Q: What surface of the target does the binder cover?

A: The target is the delta subunit of ATP synthase. The binder, a 69-residue minibinder, lays its first helix across a largely nonpolar patch of strands, loops and helix, and extends to a charged helix near the target's N-terminus. The structures are computed, and every outcome is a computational prediction from an interface score, not an experimental measurement.

Q: These are the starting sequences.

Target: MSDSASISSGIADRYATAIFELAKEENNIGALEAGADLLDAALKESAEFRDLISSPVYSRDEQAGAIGAIAKKLELAPMLSNALALMASKRRLFVLPQLVASLRALIAEEKGEMTADVISAQPLSKANLDELTKVLSASADKTVKVNATVDNSLIGGLVVKMGSKMIDTSIRAKLNALQNTMKEVG

Binder, the initial baseline: NDEEEEFEIYEEKRKYKKKIRELRHEKAVMRFYLKYMKGASEEELEKLDKFFDKEFKRIRKEYEKLMKQ

Co-folded model of the target and the binder:
């Protein structure tokens, strides 16, 4: 158990998640990806840049000024440049390599095609399968590939597994009915 | 301290957005099922939409309450 490596990764993951969610909200993951790629290149190609983020000889103001100038020169999107400024002010620039790795992983996951496993008691018609695919794709805001299977043991309804979430229409419909009955009585 | 408070704010926002996203997916699946597999009327679909609108509002209200501390 390496506490130092674990702590750096935990700090980086927190920043990466916040930055990634902001980029998603602004519909600007492309700019985030471009910025992450530029920072990755700087980390690999510039000993001076690596020294800037890790060396204790720089004051907080020196690090903040330098990273700000670099962010401006690289034309980084605001969600990334603001995060770098915040990290500098908190003396956390040393986690930048882990931040870039976390951002790239999140972006790669987001860009992948999503698979939805659909289970029904009876075969779905082609029209229903096409419509379900459109609905799921719109809901997920990305291309969804549907794997449809039949399970005759289902009492009825439709089960959709998308990512780690399972949506069972028979269970949810029953719970909704119970909730509506309680609201109507109360 | 400020860093801990900022992190807690981001974590609650993340949890809130996840709940909204999951509810959106659930609404989409349920609406598809009722409309295309059960032949629900537009009136029945409207009731479903109202149910989910209430759930979206409830989650938003809970989030706003937490963010007031």
């Amino acid at each position: 158990m390496s506490d130092s490596a674990s702590i750096s990764s935990g700090i980086a993951d927190r920043y990466a998640t916040a930055i990634f969610e902001l980029a998603k909200e602004e519909n600007n993951i492309g700019a985030l990806e471009a910025g992450a790629d530029l920072l990755d290149a700087a980390l690999k190609e510039s000993a001076e840049f690596r020294d800037l983020i890790s060396s204790p000889v720089y004051s907080r103001d020196e690090q903040a000024g330098a990273i700000g100038a670099i962010a401006k020169k690289l034309e980084l999107a605001p969600m990334l440049s603001n995060a770098l400024a915040l990290m500098a002010s908190k003396r956390r620039l040393f986690v930048l390599p882990q931040l870039v790795a976390s951002l790239r992983a999140l972006i790669a996951e987001e860009k992948g095609e999503m698979t939805a496993d659909v289970i029904s008691a009876q075969p779905l018609s082609k029209a229903n399968l096409d419509e379900l695919t459109k609905v799921l794709s719109a809901s997920a805001d990305k291309t969804v590939k549907v794997n449809a299977t039949v399970d005759n043991s289902l009492i009825g309804g439709l089960v959709v597994k998308m990512g780690s979430k399972m949506i069972d229409t028979s269970i949810r419909a029953k719970l909704n009915a119970l909730q509506n009955t309680m609201k109507e009585v109360g | 301290n400020d860093e801990e408070e900022e992190f807690e704010i981001y974590e609650e926002k993340r949890k809130y957005k996840k709940k909204i996203r999951e509810l959106r997916h659930e609404k989409a699946v349920m609406r598809f099922y009722l409309k295309y597999m059960k032949g629900a009327s537009e009136e029945e679909l409207e009731k479903l939409d109202k149910f989910f609108d209430k759930e979206f509002k409830r989650i938003r209200k809970e989030y706003e309450k937490l963010m007031k501390q």

What does E3Q do? Binder E3, at the start of the first helix, has no steady target contact.

A: The score is essentially unchanged. Q3 makes no lasting contact either, so the lost charge seems unimportant here.

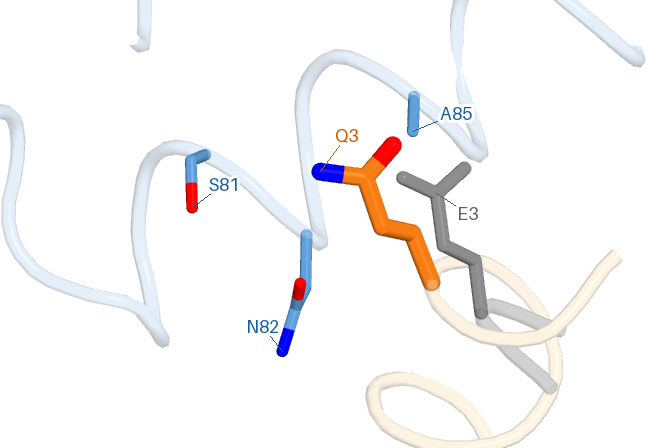
E3Q near target S81, N82 and A85, with the old side chain (overlaid on the new pose) gray, the new one orange and target residues blue. Throughout, dashed lines are the polar contacts of just the one model drawn; the description keeps to bonds found in a majority of the models.

Q: What about V29Y? Binder V29 rests on the target's strand residues V160 and I167.

A: This mutant is far inferior by the score, and its placement becomes uncertain. Tyrosine is probably too bulky for a spot that valine fills.

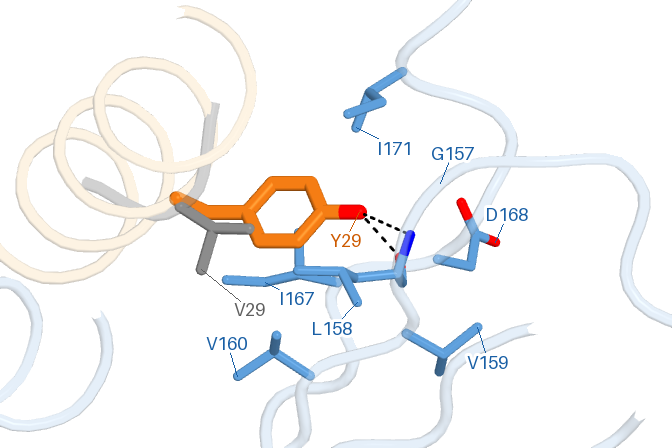
V29Y with target L158, V160 and I167.

Q: E26D shortens a binder side chain that forms a salt bridge with target R172.

A: It is predicted to destabilize the complex, and no reliable pose emerges. Aspartate keeps the charge but may lack the reach.

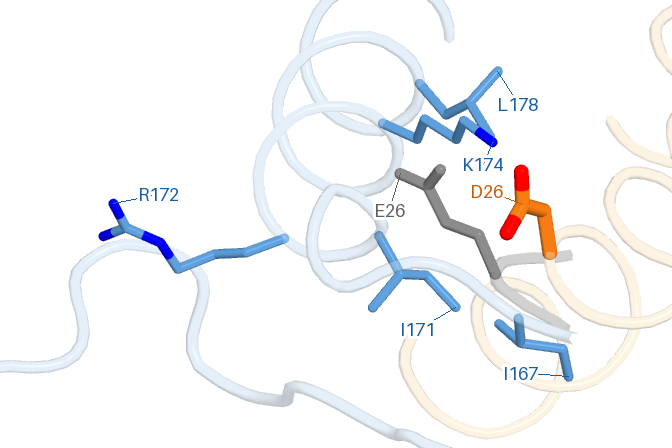
E26D with target I167, R172 and K174.

Q: And E3D, shortening the uncontacted glutamate at binder position 3?

A: It comes out about level. D3 touches target L86, and the binder's second helix meets target L178 and M182, but with no net benefit. The starting design remains the baseline.

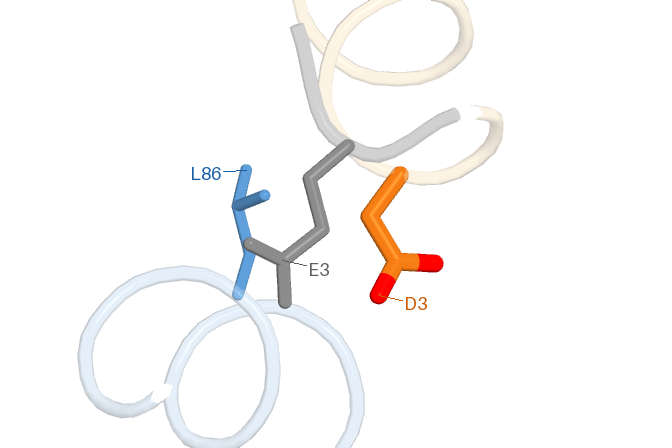
E3D beside target L86, with the old binder overlaid on the new pose.

Q: How does R24Q fare? Binder R24 only grazes target S139.

A: It comes out behind in the prediction. Q24 grazes the same serine, so the contacts don't explain the loss.

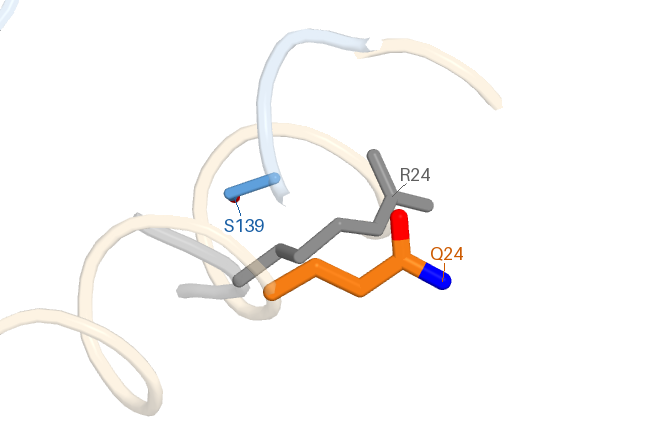
R24Q beside target S139.

Q: F7Y adds a hydroxyl to a binder ring that has no steady partner on the target.

A: The score hardly moves. The pose shifts and Y7 lies against target R14 and Y15, but the edit is not kept.

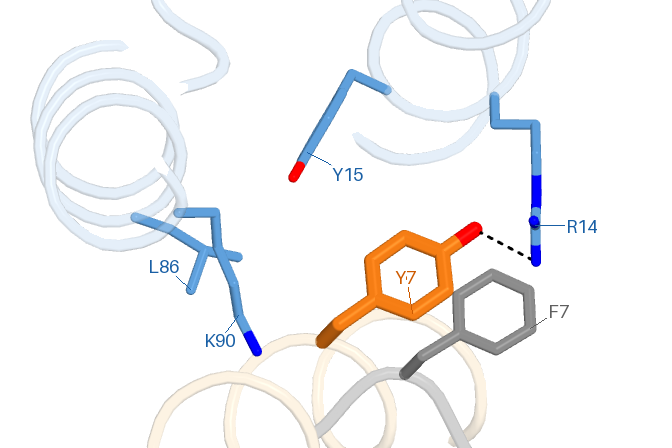
F7Y with target R14, Y15, L86 and K90.

Q: What of K17R with H25W? Binder K17 leans on target E25. Binder H25 hydrogen-bonds to target S139 and also touches A140 and M162.

A: The pair is predicted to boost binding and becomes the baseline. In a shifted pose, R17 has no steady contact, while W25 gives up the hydrogen bond and spreads over target M114, S139, A140, M162 and K165. A broad ring plausibly suits those methionines and the lysine's carbon chain, though neither edit is tested alone.

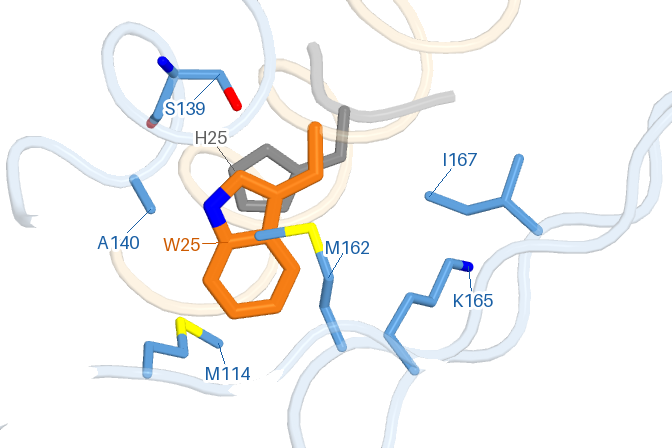
H25W with target M114, S139, A140, M162 and K165.

Q: Now E26F with V29L. In this baseline, binder E26 touches target I167 and pairs with K174, while binder V29 still sits on target V160 and I167.

A: They are predicted to destabilize the complex severely, leaving no trustworthy pose. Losing the salt bridge, crowding the strands, or both could be responsible.

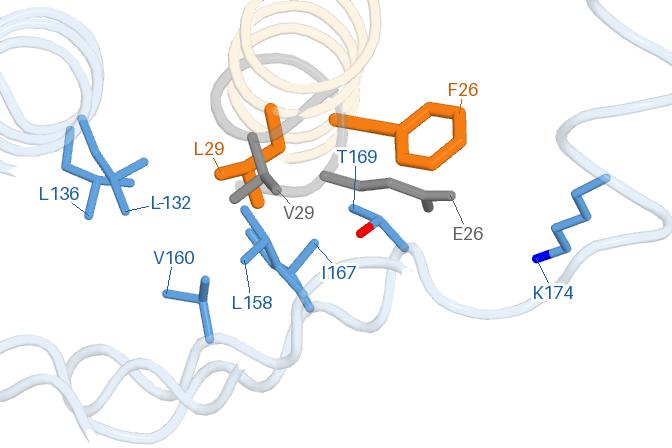
V29L and E26F with target V160, I167, T169 and K174.

Q: And K13F with Y36Q? Binder K13 currently has no steady contact, and binder Y36 lies against target E131 and hydrogen-bonds to it.

A: The mutant is inferior by the score. The pose shifts, F13 finds no partner, and Q36 touches target E131 without the hydrogen bond. The cost can't be assigned to either edit.

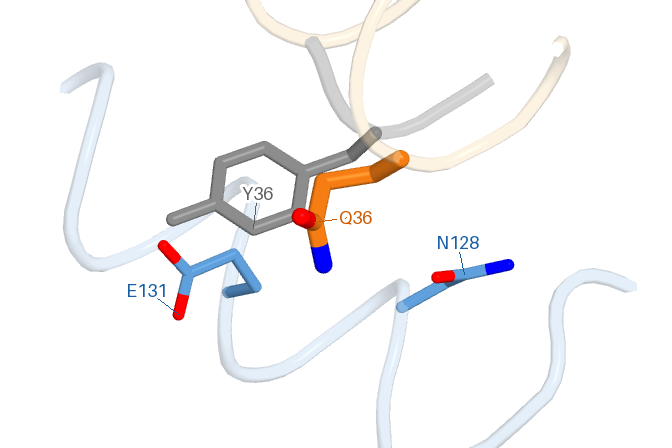
Y36Q with target N128 and E131.

Q: E44F is in the binder's second helix, where the glutamate just brushes target M182.

A: The prediction is much the same. F44 settles against that methionine, and in the shifted pose binder E4 and F7 pick up contacts too. These add no overall advantage, so the baseline stands.

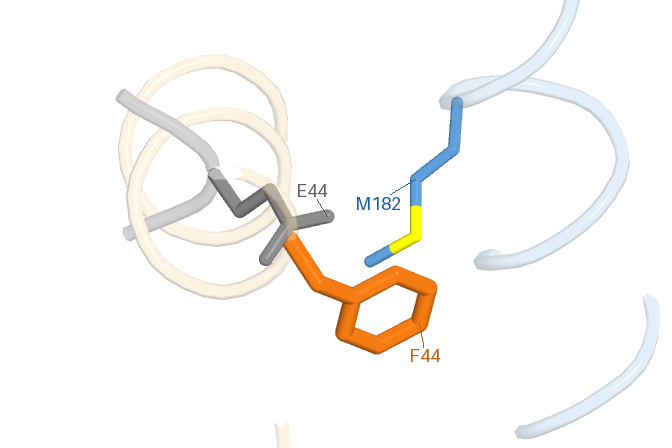
E44F beside target M182.

Q: What happens with R21A? Binder R21 holds no steady contact with the target.

A: It falls far behind in the prediction, and the model cannot place the binder with confidence. Direct contacts don't account for this. The arginine might support the binder's own structure or its charge balance.

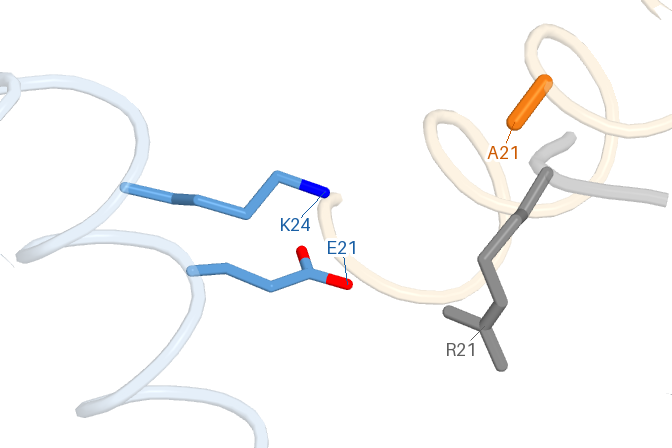
R21A near target E21 and K24.

Q: F32V changes a binder ring that lies among target N128, E131, L132, V135 and L158.

A: It is predicted to diminish binding sharply, with no dependable pose. Valine is also nonpolar, but presumably too small to span the target's helix and the neighboring loop.

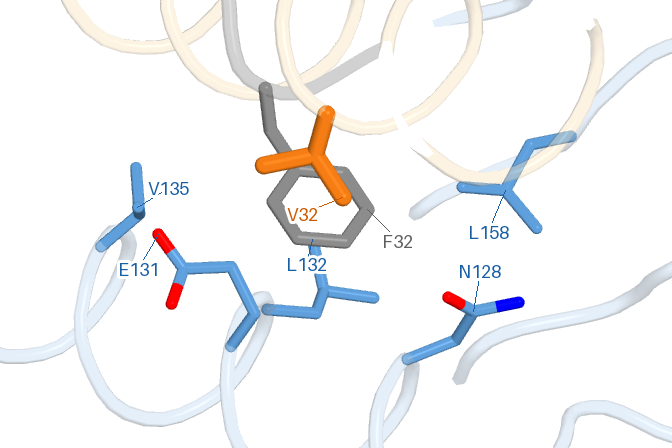
F32V with target N128, E131, L132, V135 and L158.

Q: What about Y36N alone, replacing the binder tyrosine that hydrogen-bonds to target E131?

A: It is superior by the score and is carried forward. N36 only skims target N128 and E131, while farther along the helix binder F7, Y10 and R14 gain contacts with target Y15, L22 and E21, respectively. A short, neutral side chain may let the helix seat better, and the hydrogen bond appears dispensable.

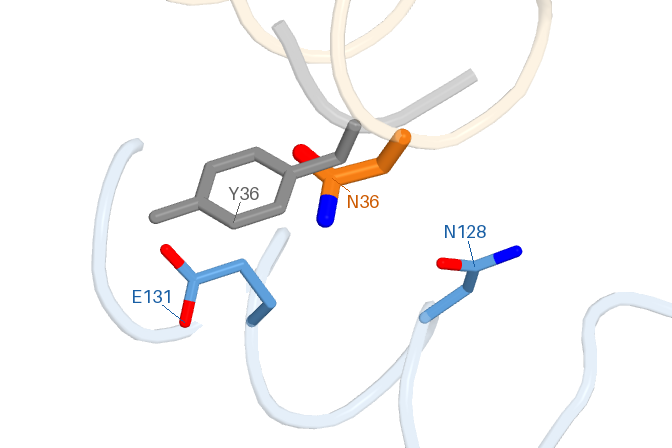
Y36N with target N128 and E131.

Q: E6F replaces a glutamate near the binder's N-terminus that has no steady target contact.

A: This edit is predicted to stabilize the complex and joins the baseline. F6 nestles against target Y15, A18 and L86, a nonpolar patch that probably suits a ring better than a carboxylate. Nearby, binder E3 gains a hydrogen bond to target Y15 and binder E4 a salt bridge to target R14, although binder R17 loses one to target E25.

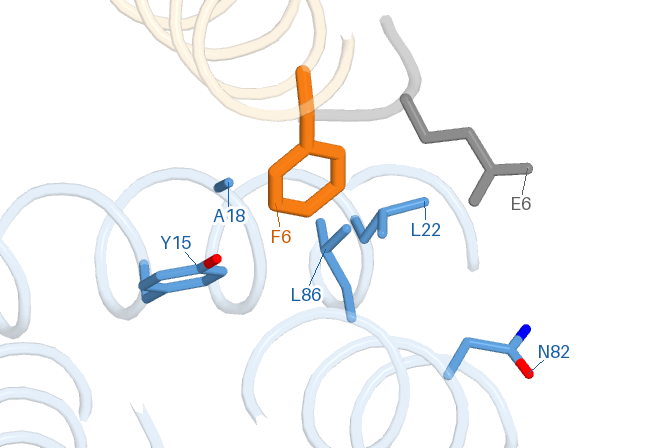
E6F with target Y15, A18, L22 and L86.

Q: How about F7W with V29L? Binder F7 now rests on target R14 and Y15, and binder V29 on target V160 and I167.

A: The mutant comes out far behind in the prediction. W7 additionally reaches target A18, L29 adds target T169, and binder R17 regains its salt bridge. However, binder E3 and F6 lose their packing against target Y15, and binder E4 loses its bridge to target R14. Either larger side chain may disturb the fit. Every mutant enlarging position 29 does badly, but leucine is never tested alone.

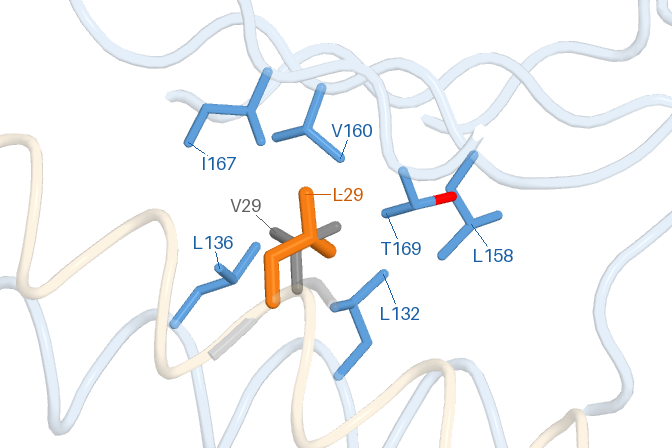
V29L with target L158, V160, I167 and T169.

Q: And E22R with N36D? Binder E22 lies against target K165, and binder N36 lightly touches target N128 and E131.

A: Together they are predicted to diminish binding greatly. R22 merely brushes the target stretch from M166 to T169, and D36 puts a negative charge close to target E131. Binder W25 loses target K165, and binder Y33 trades its contact with target T169 for a hydrogen bond to the backbone of G157. Repulsion at position 36 and the loss of an acid beside the lysine are both plausible causes.

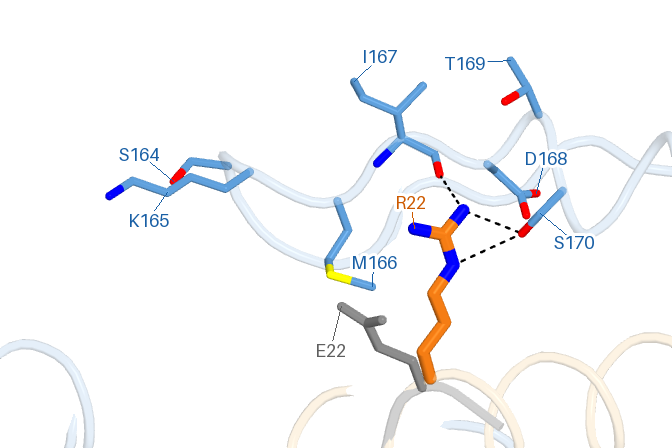
E22R with target K165, M166, I167, D168 and T169.

Q: Which design is best overall?

A: The one carrying E6F, K17R, H25W and Y36N. It is far superior to the start by the score, and its interface is confidently predicted.

Final binder: NDEEEFFEIYEEKRKYRKKIRELRWEKAVMRFYLKNMKGASEEELEKLDKFFDKEFKRIRKEYEKLMKQ

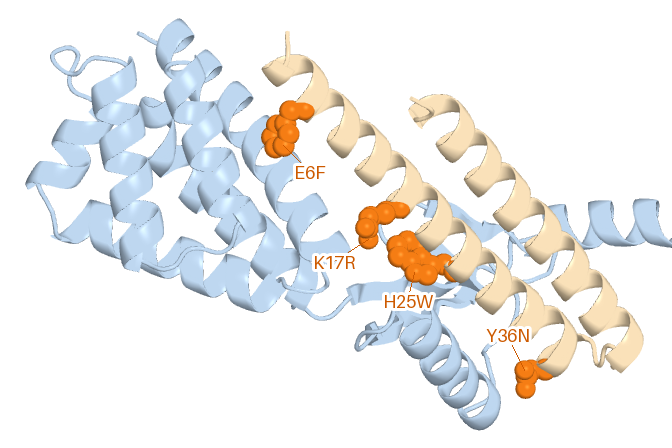
The final complex, with the target pale blue, the binder pale orange and the side chains that differ from the start as orange spheres.

Q: What does this target want from a binder?

A: The predictions favor one long helix with nonpolar side chains sized to their sites. At the core, that means a small valine at binder position 29 against target V160 and I167, and a large ring at 32 against target L132 and L158. Tryptophan at 25, over target M114 and M162, is favored in combination with R17. Binder M30, Y33 and M37 extend this surface, though they are untested.

Toward the binder's N-terminus, the predictions favor phenylalanine at 6 on target Y15, A18 and L86, with F7 and Y10 alongside. Around these rings, the binder's acids face target R14, K90 and R92, and its basic residues face target E21 and E25.

Elsewhere they favor a short, neutral residue at binder position 36, glutamate at 26, and arginine at 21 and 24 despite their sparse contacts. They argue against enlarging position 29 or shrinking 32 and, on evidence from a paired edit only, against a positive charge at 22 or a negative one at 36. Extra contacts alone are no guarantee of stronger predicted binding.